# Substitutions in an antibody Fv against a putative pterin-4-alpha-carbinolamine dehydratase

The target was a putative pterin-4-alpha-carbinolamine dehydratase from Pseudomonadaceae.

Target sequence: MSDAQPSQVQAAAAEESRVSDEELTTLLEQIPDWNIRVRNGVKQLEKVYGFKDFKQALNFVNAVGGMAEKANHHPALLLEWGQVTVTWWSHEIKGLHPRDFQLASRTDELSK

Starting Fv, numbered sequentially along each chain: VH: EVQLVESGGGLVQPGGSLRLSCAASGFTSGTKYFHWVRQAPGKGLEWVASIFRDPPYTYYADSVKGRFTISADTSKNTAYLQMNSLRAEDTAVYYCARYGPKKSQGRAFHYWGQGTLVTVSS VL: DIQMTQSPSSLSASVGDRVTITCRASQSIANALAWYQQKPGKAPKLLIYSADKLQSGVPSRFSGSRSGTDFTLTISSLQPEDFATYYCQQHLIFPYTFGQGTKVEIK

The predicted pose of the binder on its target:
């Protein structure tokens, strides 16, 4: 029987794909209004956006969703009256990848 | 000169309420984030709450969620901590703190006020 | 939440001694670690941020280093004004958390 288990190979590849500790702080400097939280052992980027009403918040959700679909990389979006929480991370590597920071920055651009 | 001045501390009974203020001066206009850190007598430091600018959004320590509300008045360059349902374990010196002005300085607390004492006892 | 385990809890030292205080994070925090000095009745004062960056106005006898999730504050030659309590704090992930402190006392 082969000794290597697929889960061990996948875990090693995922760790190599995640931003390094040195990269993490450099990338975070570029998006200073975003914060990191950990959910179920996974680092995630999070920011809360405010709007005057639900309709404006909904329009923002749709804009972010459209951008995410084009990028084939998807955030969590929590829509509330006058408020949207956007969370980026990379599901397959259970952590943060440089593209999460790029998409966080693009999310900021959509809010302007 | 950059300065943070806390006020509003005092003696209050368990279950009572108190509102702390942190007035900032010497900062450039538009800096709108504030943090509260507390220290119980003879104990270490505990982060309590943070507020970020436009829109205001907030983070709370689990020990105060649902009881404390952090807010800010940008026109007065002042942050507030509304403390409700106070308990004996909330007795502490409460410090206001802020990040440094440069992105490269990260999110360490470069500025601290001198603190205001809150005592919760019967 | 990220637990910061600081050691020792206290130490006694003489002026001129080299003092080392350690702080361990329960998970990776990159280099996002600050060191504060606090004297009785005073607010904390930032010494080191981002693990090894010296805050403006802090004497060069203070230095910080990192090895993985282990962080060290070193005072190369202890001075009379350095007798205080020292705290580490991670500044990467909410909730921000502090170590329990290290009291440095005169021998």
């Amino acid at each position: 029987m082969s000794d290597a288990q697929p889960s061990q190979v996948q875990a090693a590849a995922a760790e190599e794909s995640r931003v390094s500790d040195e990269e993490l702080t450099t990338l975070l400097e570029q998006i200073p209004d975003w914060n990191i939280r950990v959910r179920n052992g996974v680092k995630q980027l999070e920011k809360v956006y405010g709007f005057k009403d639900f309709k404006q918040a909904l329009n923002f959700v749709n804009a972010v969703g459209g951008m995410a679909e084009k990028a084939n990389h998807h955030p969590a979006l929590l829509l509330e009256w006058g408020q949207v929480t956007v969370t980026w991370w990379s599901h397959e590597i259970k952590g943060l990848h440089p593209r999460d920071f790029q998409l966080a920055s693009r999310t900021d651009e959509l809010s302007k | 000169e950059v300065q943070l001045v806390e006020s509003g501390g005092g003696l209050v009974q368990p279950g009572g309420s108190l509102r702390l203020s942190c007035a900032a001066s010497g900062f450039t206009s538009g800096t709108k984030y504030f943090h509260w850190v507390r220290q119980a007598p003879g104990k270490g430091l505990e982060w309590v709450a943070s507020i970020f600018r436009d829109p205001p959004y907030t983070y709370y320590a689990d020990s105060v969620k649902g009881r404390f509300t952090i807010s800010a008045d940008t026109s007065k360059n002042t942050a507030y901590l509304q403390m409700n349902s106070l308990r004996a374990e909330d007795t502490a010196v409460y410090y206001c703190a802020r990040y440094g002005p440069k992105k490269s300085q990260g999110r360490a607390f470069h500025y601290w006020g001198q603190g205001t004492l809150v005592t919760v006892s019967s | 939440d990220i637990q910061m385990t600081q050691s020792p809890s206290s130490l006694s030292a003489s002026v001129g001694d080299r003092v080392t205080i350690t702080c361990r994070a329960s998970q990776s925090i990159a280099n996002a670690l600050a060191w504060y000095q606090q004297k009785p009745g005073k607010a904390p004062k930032l010494l080191i941020y981002s693990a090894d960056k010296l805050q403006s106005g802090v004497p060069s006898r203070f230095s910080g280093s990192r090895s993985g999730t282990d962080f060290t504050l070193t005072i190369s030659s202890l001075q009379p004004e350095d007798f205080a309590t020292y705290y580490c704090q991670q500044h990467l992930i909410f909730p921000y958390t502090f170590g329990q402190g290290t009291k440095v006392e005169i021998k």

All structures and binding effects here came from computation, not from experiment.

## 1. Heavy Pro55Val

Heavy Pro55, in CDR-H2, lay against Tyr49 and Gly50 on a target strand. Replacing it with valine was predicted to be beneficial, and this variant became the working design.

Valine touched target Val48, Gly50 and Gln83. Nearby, heavy Tyr33 gained a hydrogen bond to target Asn35, and heavy Phe52 met target Asp33. Heavy Tyr57 left the target Asp33 backbone and replaced heavy Tyr59 in bonding to target Glu46. The benefit may have come from this rearrangement as much as from valine itself.

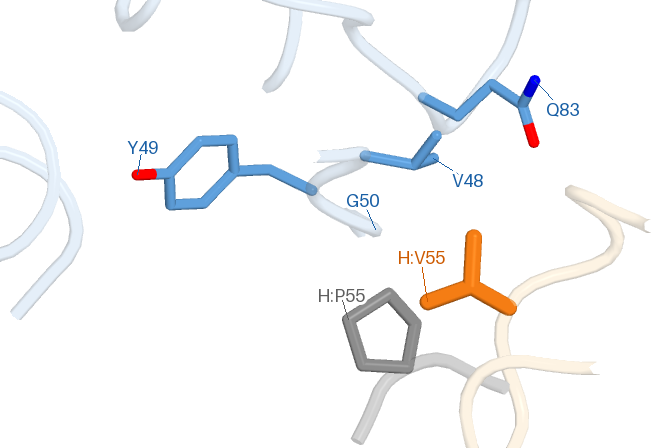
Heavy Pro55Val, with the old side chain in gray, the new one in orange, and target Val48, Tyr49, Gly50 and Gln83 in blue. Throughout, dashed lines are the polar contacts of just the one model drawn; the text counts only contacts that most of the models share.

## 2. Heavy Lys103Tyr and Ser104Asn

In CDR-H3, heavy Lys103 rested on target Glu29 and Pro32, where a helix runs into a loop, while heavy Ser104 only grazed that glutamate. The pair was predicted to be severely damaging and was dropped.

The variant could not be placed reliably on the target. A rigid ring may have fitted worse than flexible lysine, or asparagine may have disturbed the loop.

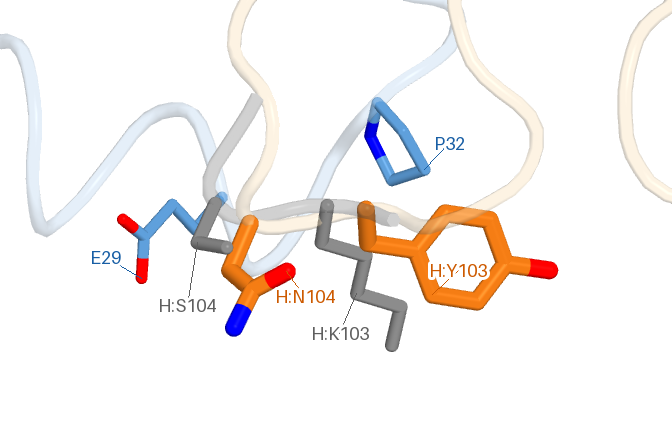
Heavy Lys103Tyr and Ser104Asn, overlaid on the earlier design's pose, beside target Glu29 and Pro32.

## 3. Heavy Tyr59Met and light Ile93Gln

Heavy Tyr59 in CDR-H2 lightly touched target Asn35, Arg37 and Glu46, and light Ile93 in CDR-L3 sat against target Ile36, Val38 and Lys43. These substitutions were predicted to be strongly deleterious, so the working design stood.

No dependable binding mode emerged. Glutamine plausibly suited the hydrophobic strand residues poorly, although losing the tyrosine could also have mattered.

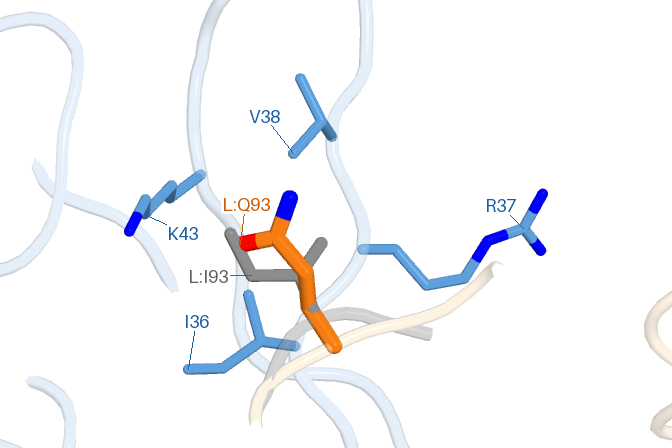
Light Ile93Gln with target Ile36, Arg37, Val38 and Lys43.

## 4. Heavy Val55Leu and Ser104His

Heavy Val55 contacted target Val48, Gly50 and Gln83, and heavy Ser104 brushed target Glu29. Enlarging both was predicted to be highly damaging, and neither substitution was kept.

The modelled complex was too uncertain to interpret. Crowding at either site was a possible cause.

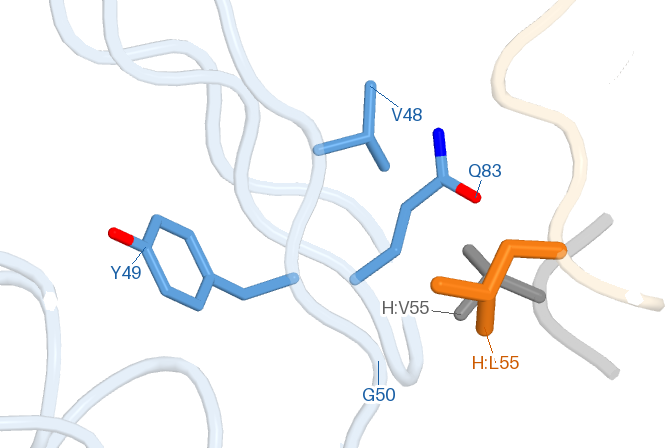
Heavy Val55Leu with target Val48, Tyr49, Gly50 and Gln83.

## 5. Light Asn31Tyr

Light Asn31 in CDR-L1 formed a hydrogen bond with Thr25 on the target helix. Tyrosine here was predicted to be advantageous and was carried forward.

It gave up that bond and lay against target Asp21 and Glu22. The broad ring probably covered more of the helix, while its hydroxyl remained compatible with an acidic surface.

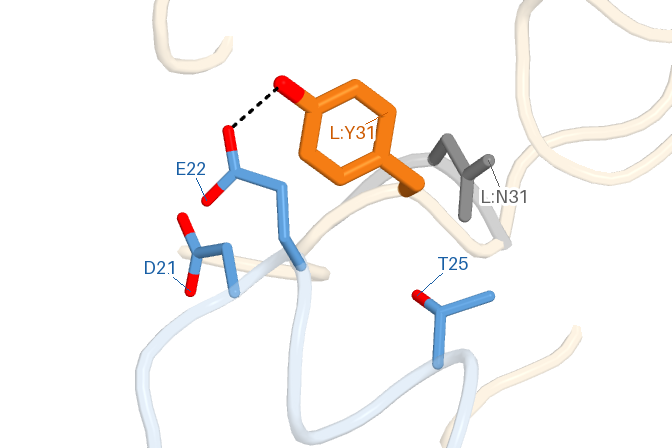
Light Asn31Tyr beside target Asp21, Glu22 and Thr25.

## 6. Heavy Lys103Pro and light Lys53Arg

Heavy Lys103 still rested on target Glu29 and Pro32, and light Lys53 in CDR-L2 just reached the same glutamate. Together the substitutions were predicted to be beneficial, and both entered the working design.

Proline kept the lysine's contacts, and arginine had no consistent partner in this model, so contacts did not explain the gain. Proline may have stiffened CDR-H3 in a useful shape, but its share could not be separated from arginine's.

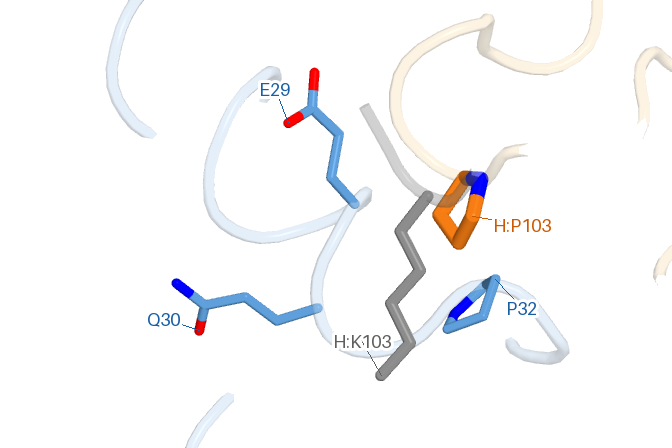
Heavy Lys103Pro with target Glu29, Gln30 and Pro32.

## 7. Heavy Ser104Arg and light Ile93Asn

Heavy Ser104 skimmed target Glu29, while light Ile93 lay on target Ile36 and Val38. This variant was predicted to be severely deleterious and was set aside.

It had no trustworthy placement on the target. Once again an amide had replaced the isoleucine, suggesting a need for hydrophobic contact there, though the long arginine could equally have been responsible.

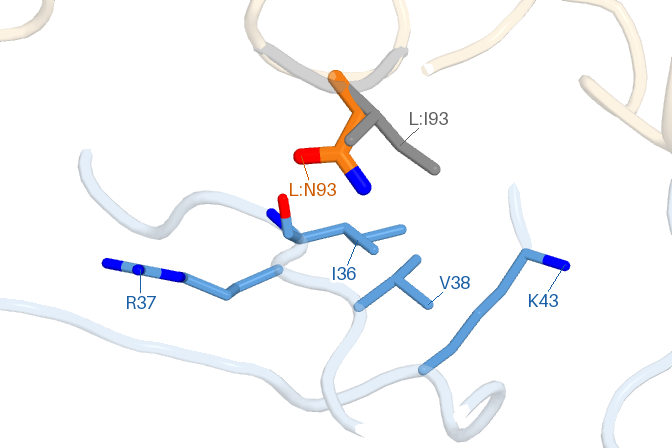
Light Ile93Asn, superimposed on the earlier design's pose, with target Ile36, Arg37, Val38 and Lys43.

## 8. Heavy Thr58Pro and light Ala32Leu

Neither heavy Thr58 in CDR-H2 nor light Ala32 in CDR-L1 touched the target consistently. The combination was predicted to be advantageous, and the working design took both.

Leucine made light contact with Thr25 and Leu28 on the target helix, while proline stayed off the interface. Filling a small gap, restraining CDR-H2, or both could have helped.

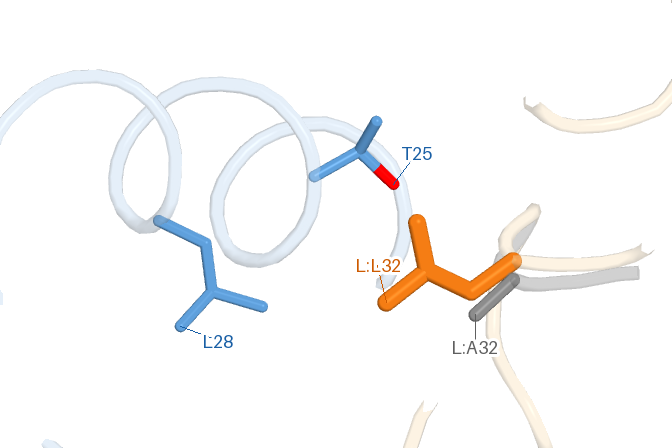
Light Ala32Leu near target Thr25 and Leu28.

## 9. Heavy Thr28Ser and light Ile93Leu

Heavy Thr28 in CDR-H1 had no lasting target contact, and light Ile93 leaned on target Ile36. The substitutions were predicted to be neutral and were not adopted.

Leucine preserved the contact with target Ile36, and serine also found no partner. A hydrophobic side chain of the same size apparently served about as well at light position 93.

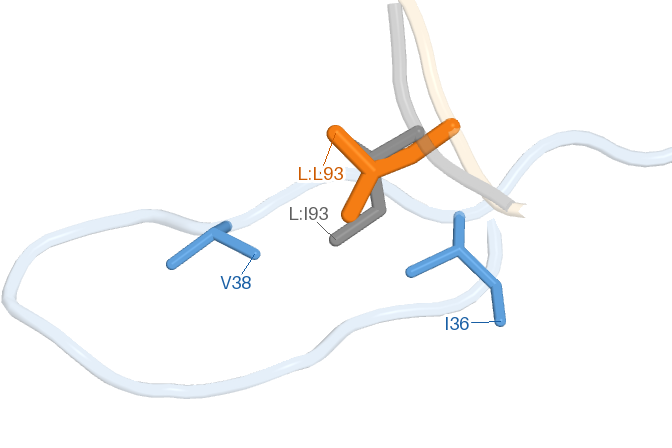
Light Ile93Leu with target Ile36 and Val38.

## 10. Heavy Pro103Tyr and Ser104Tyr

Heavy Pro103 sat against target Glu29, which heavy Ser104 only grazed. Two tyrosines here were predicted to be damaging, leaving the working design unchanged.

Heavy Tyr103 kept the glutamate contact, and heavy Tyr104 met target Pro32 and hydrogen-bonded to target Asp33. Heavy Arg107 also gained a bond to the target Leu28 backbone. These added contacts did not account for the loss; giving up proline's rigidity or accommodating two rings may have outweighed them.

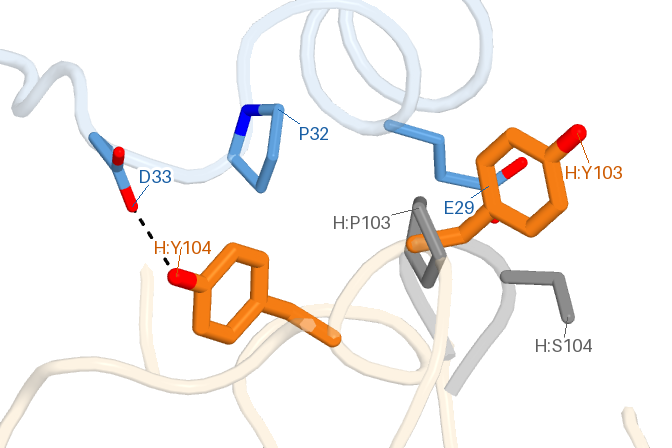
Heavy Pro103Tyr and Ser104Tyr beside target Glu29, Pro32 and Asp33.

## 11. Heavy Tyr33Ile and light Leu32Phe

Heavy Tyr33 in CDR-H1 hydrogen-bonded to target Asn35 and the target Asp33 backbone, while light Leu32 brushed target Thr25 and Leu28. The pair was predicted to be strongly deleterious and was discarded.

Isoleucine lost both bonds, phenylalanine pressed against target Leu24, Thr25 and Leu28, and the Fv shifted. Heavy Tyr57 reached target Gln83 and light Leu92 reached target Leu24, but target Asp33 lost its salt bridge with heavy Lys32 and its contact with heavy Phe52. Either the missing hydroxyl or the larger light-chain ring could have loosened the hold on this target loop.

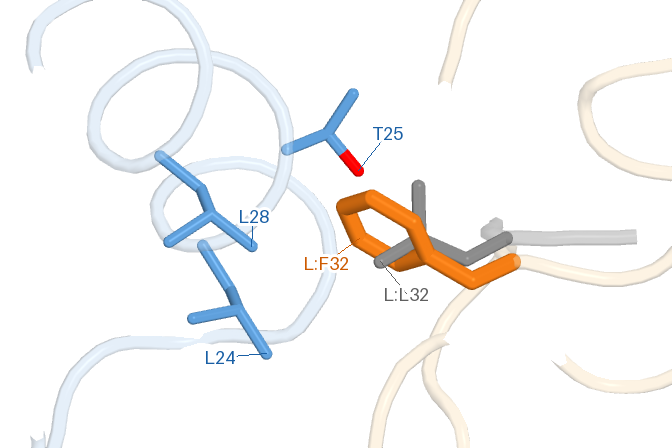
Light Leu32Phe with target Leu24, Thr25 and Leu28.

## 12. Heavy Arg107Tyr

Heavy Arg107 in CDR-H3 lay against target Leu28 and Pro32 and hydrogen-bonded to the backbone of target Ile31, Pro32 and Trp34. On its own, tyrosine was predicted to be severely damaging, so arginine stayed.

No reliable complex was obtained. Arginine's guanidinium can donate hydrogen bonds to several backbone carbonyls at once, which a tyrosine hydroxyl cannot, so the substitution probably removed a central anchor.

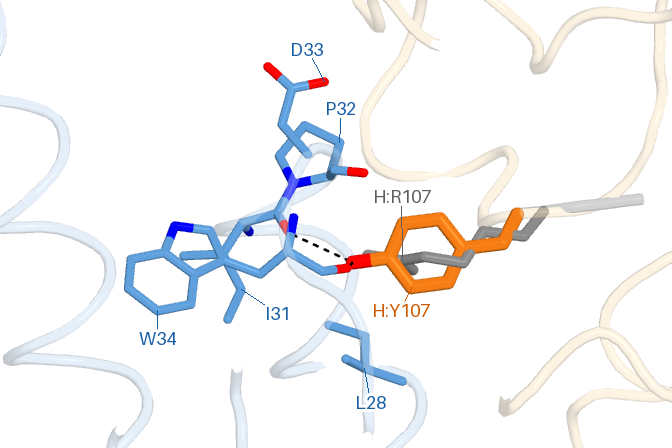
Heavy Arg107Tyr with target Leu28, Ile31, Pro32, Asp33 and Trp34.

## 13. Light Arg53Val

By now, light Arg53 formed a salt bridge with target Glu29 in the working design. Valine was predicted to be deleterious and was not retained.

Short and uncharged, it made no consistent target contact. The lost charge pairing was the likely cause.

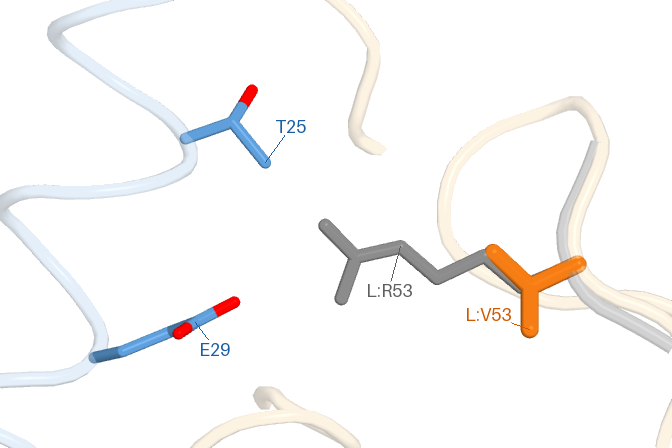
Light Arg53Val near target Thr25 and Glu29.

## 14. Heavy Pro56Leu and Ser104Asp

Heavy Pro56 in CDR-H2 had no regular target partner, and heavy Ser104 lay at the edge of target Glu29. This pairing was predicted to be damaging, and the working design stood.

Leucine contacted target Gln83 and hydrogen-bonded to it through its own backbone, while heavy Tyr57 gained a bond to target Glu80. Aspartate still grazed target Glu29. Repulsion between those acids, or a looser CDR-H2 without proline, may have cost more than the new contacts supplied.

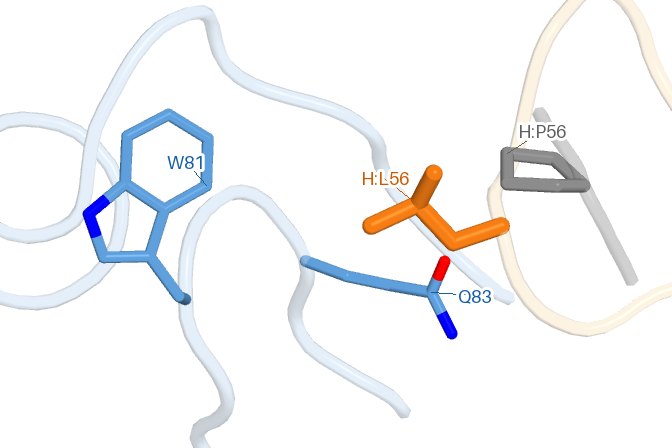
Heavy Pro56Leu beside target Trp81 and Gln83.

## 15. Heavy Val55Pro and Tyr57Val

In CDR-H2, heavy Val55 touched target Val48 and Gly50, and heavy Tyr57 also rested on target Val48. Restoring the original proline while shrinking the tyrosine was predicted to be beneficial, and both substitutions were kept.

Proline spanned target Val48, Tyr49 and Gly50, and the new valine maintained contact with target Val48. Heavy Tyr33 lost its bond to the target Asp33 backbone, and heavy Arg107 left target Leu28, so contacts gave no clear explanation. Since valine had earlier outperformed proline, the preference at heavy position 55 may have depended on its neighbours, now Val57 and Pro58. Alternatively, heavy Tyr57Val may have supplied the whole gain.

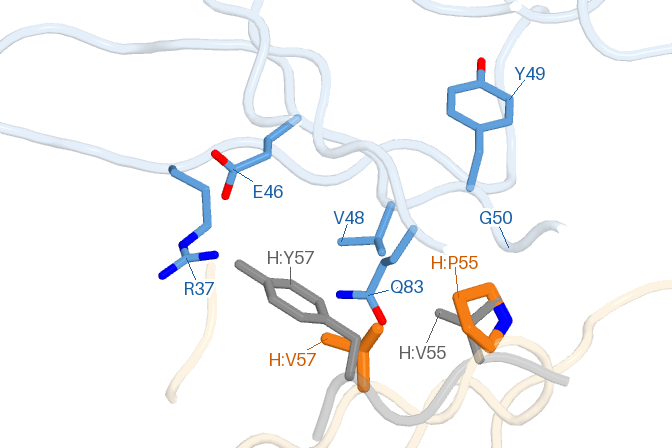
Heavy Val55Pro and Tyr57Val with target Arg37, Glu46, Val48, Tyr49, Gly50 and Gln83.

## The final design and what the predictions favored

Variant 15 was the best overall: VH: EVQLVESGGGLVQPGGSLRLSCAASGFTSGTKYFHWVRQAPGKGLEWVASIFRDPPVPYYADSVKGRFTISADTSKNTAYLQMNSLRAEDTAVYYCARYGPKPSQGRAFHYWGQGTLVTVSS VL: DIQMTQSPSSLSASVGDRVTITCRASQSIAYLLAWYQQKPGKAPKLLIYSADRLQSGVPSRFSGSRSGTDFTLTISSLQPEDFATYYCQQHLIFPYTFGQGTKVEIK

It carried heavy Tyr57Val, Thr58Pro and Lys103Pro with light Asn31Tyr, Ala32Leu and Lys53Arg. Relative to the start, this set was predicted to be highly advantageous, and its interface was modelled with confidence.

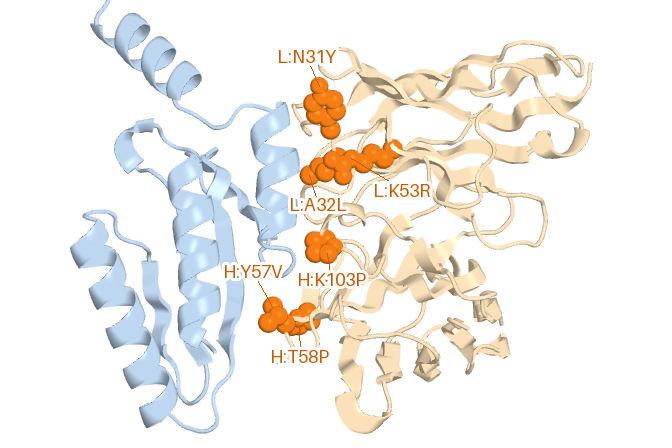
The whole final complex, with the target in pale blue, the binder in pale orange, and side chains that differ from the start as orange spheres.

At the target's Ile31 to Trp34 loop, the predictions favored arginine at heavy position 107 for bonding to the backbone. Around it, heavy Lys32 and Phe52 offered target Asp33 a positive charge and a ring, heavy Tyr33 and Tyr59 hydrogen-bonded to target Asn35, and compact heavy Pro103 lay on target Glu29 and Pro32.

Along the acidic target helix, they favored tyrosine at light position 31 and positive charges, with light Arg53 pairing with target Glu29 and light framework Arg66 with target Asp21. Small light Ser28 and Ala30, never varied, also met that aspartate. The target strands suited modest hydrophobic residues: light Leu92 and isoleucine or leucine at light position 93 against target Ile36, and heavy Pro55 and Val57 against target Val48.

The clearest things to avoid were losing heavy Arg107 or light Arg53. The predictions also disfavored amides at light position 93, tyrosine at heavy position 103, heavy Tyr33Ile with light Leu32Phe, and every larger replacement tried for heavy Ser104, although all of these came from paired substitutions. Extra contacts from bulkier side chains did not reliably improve predicted binding.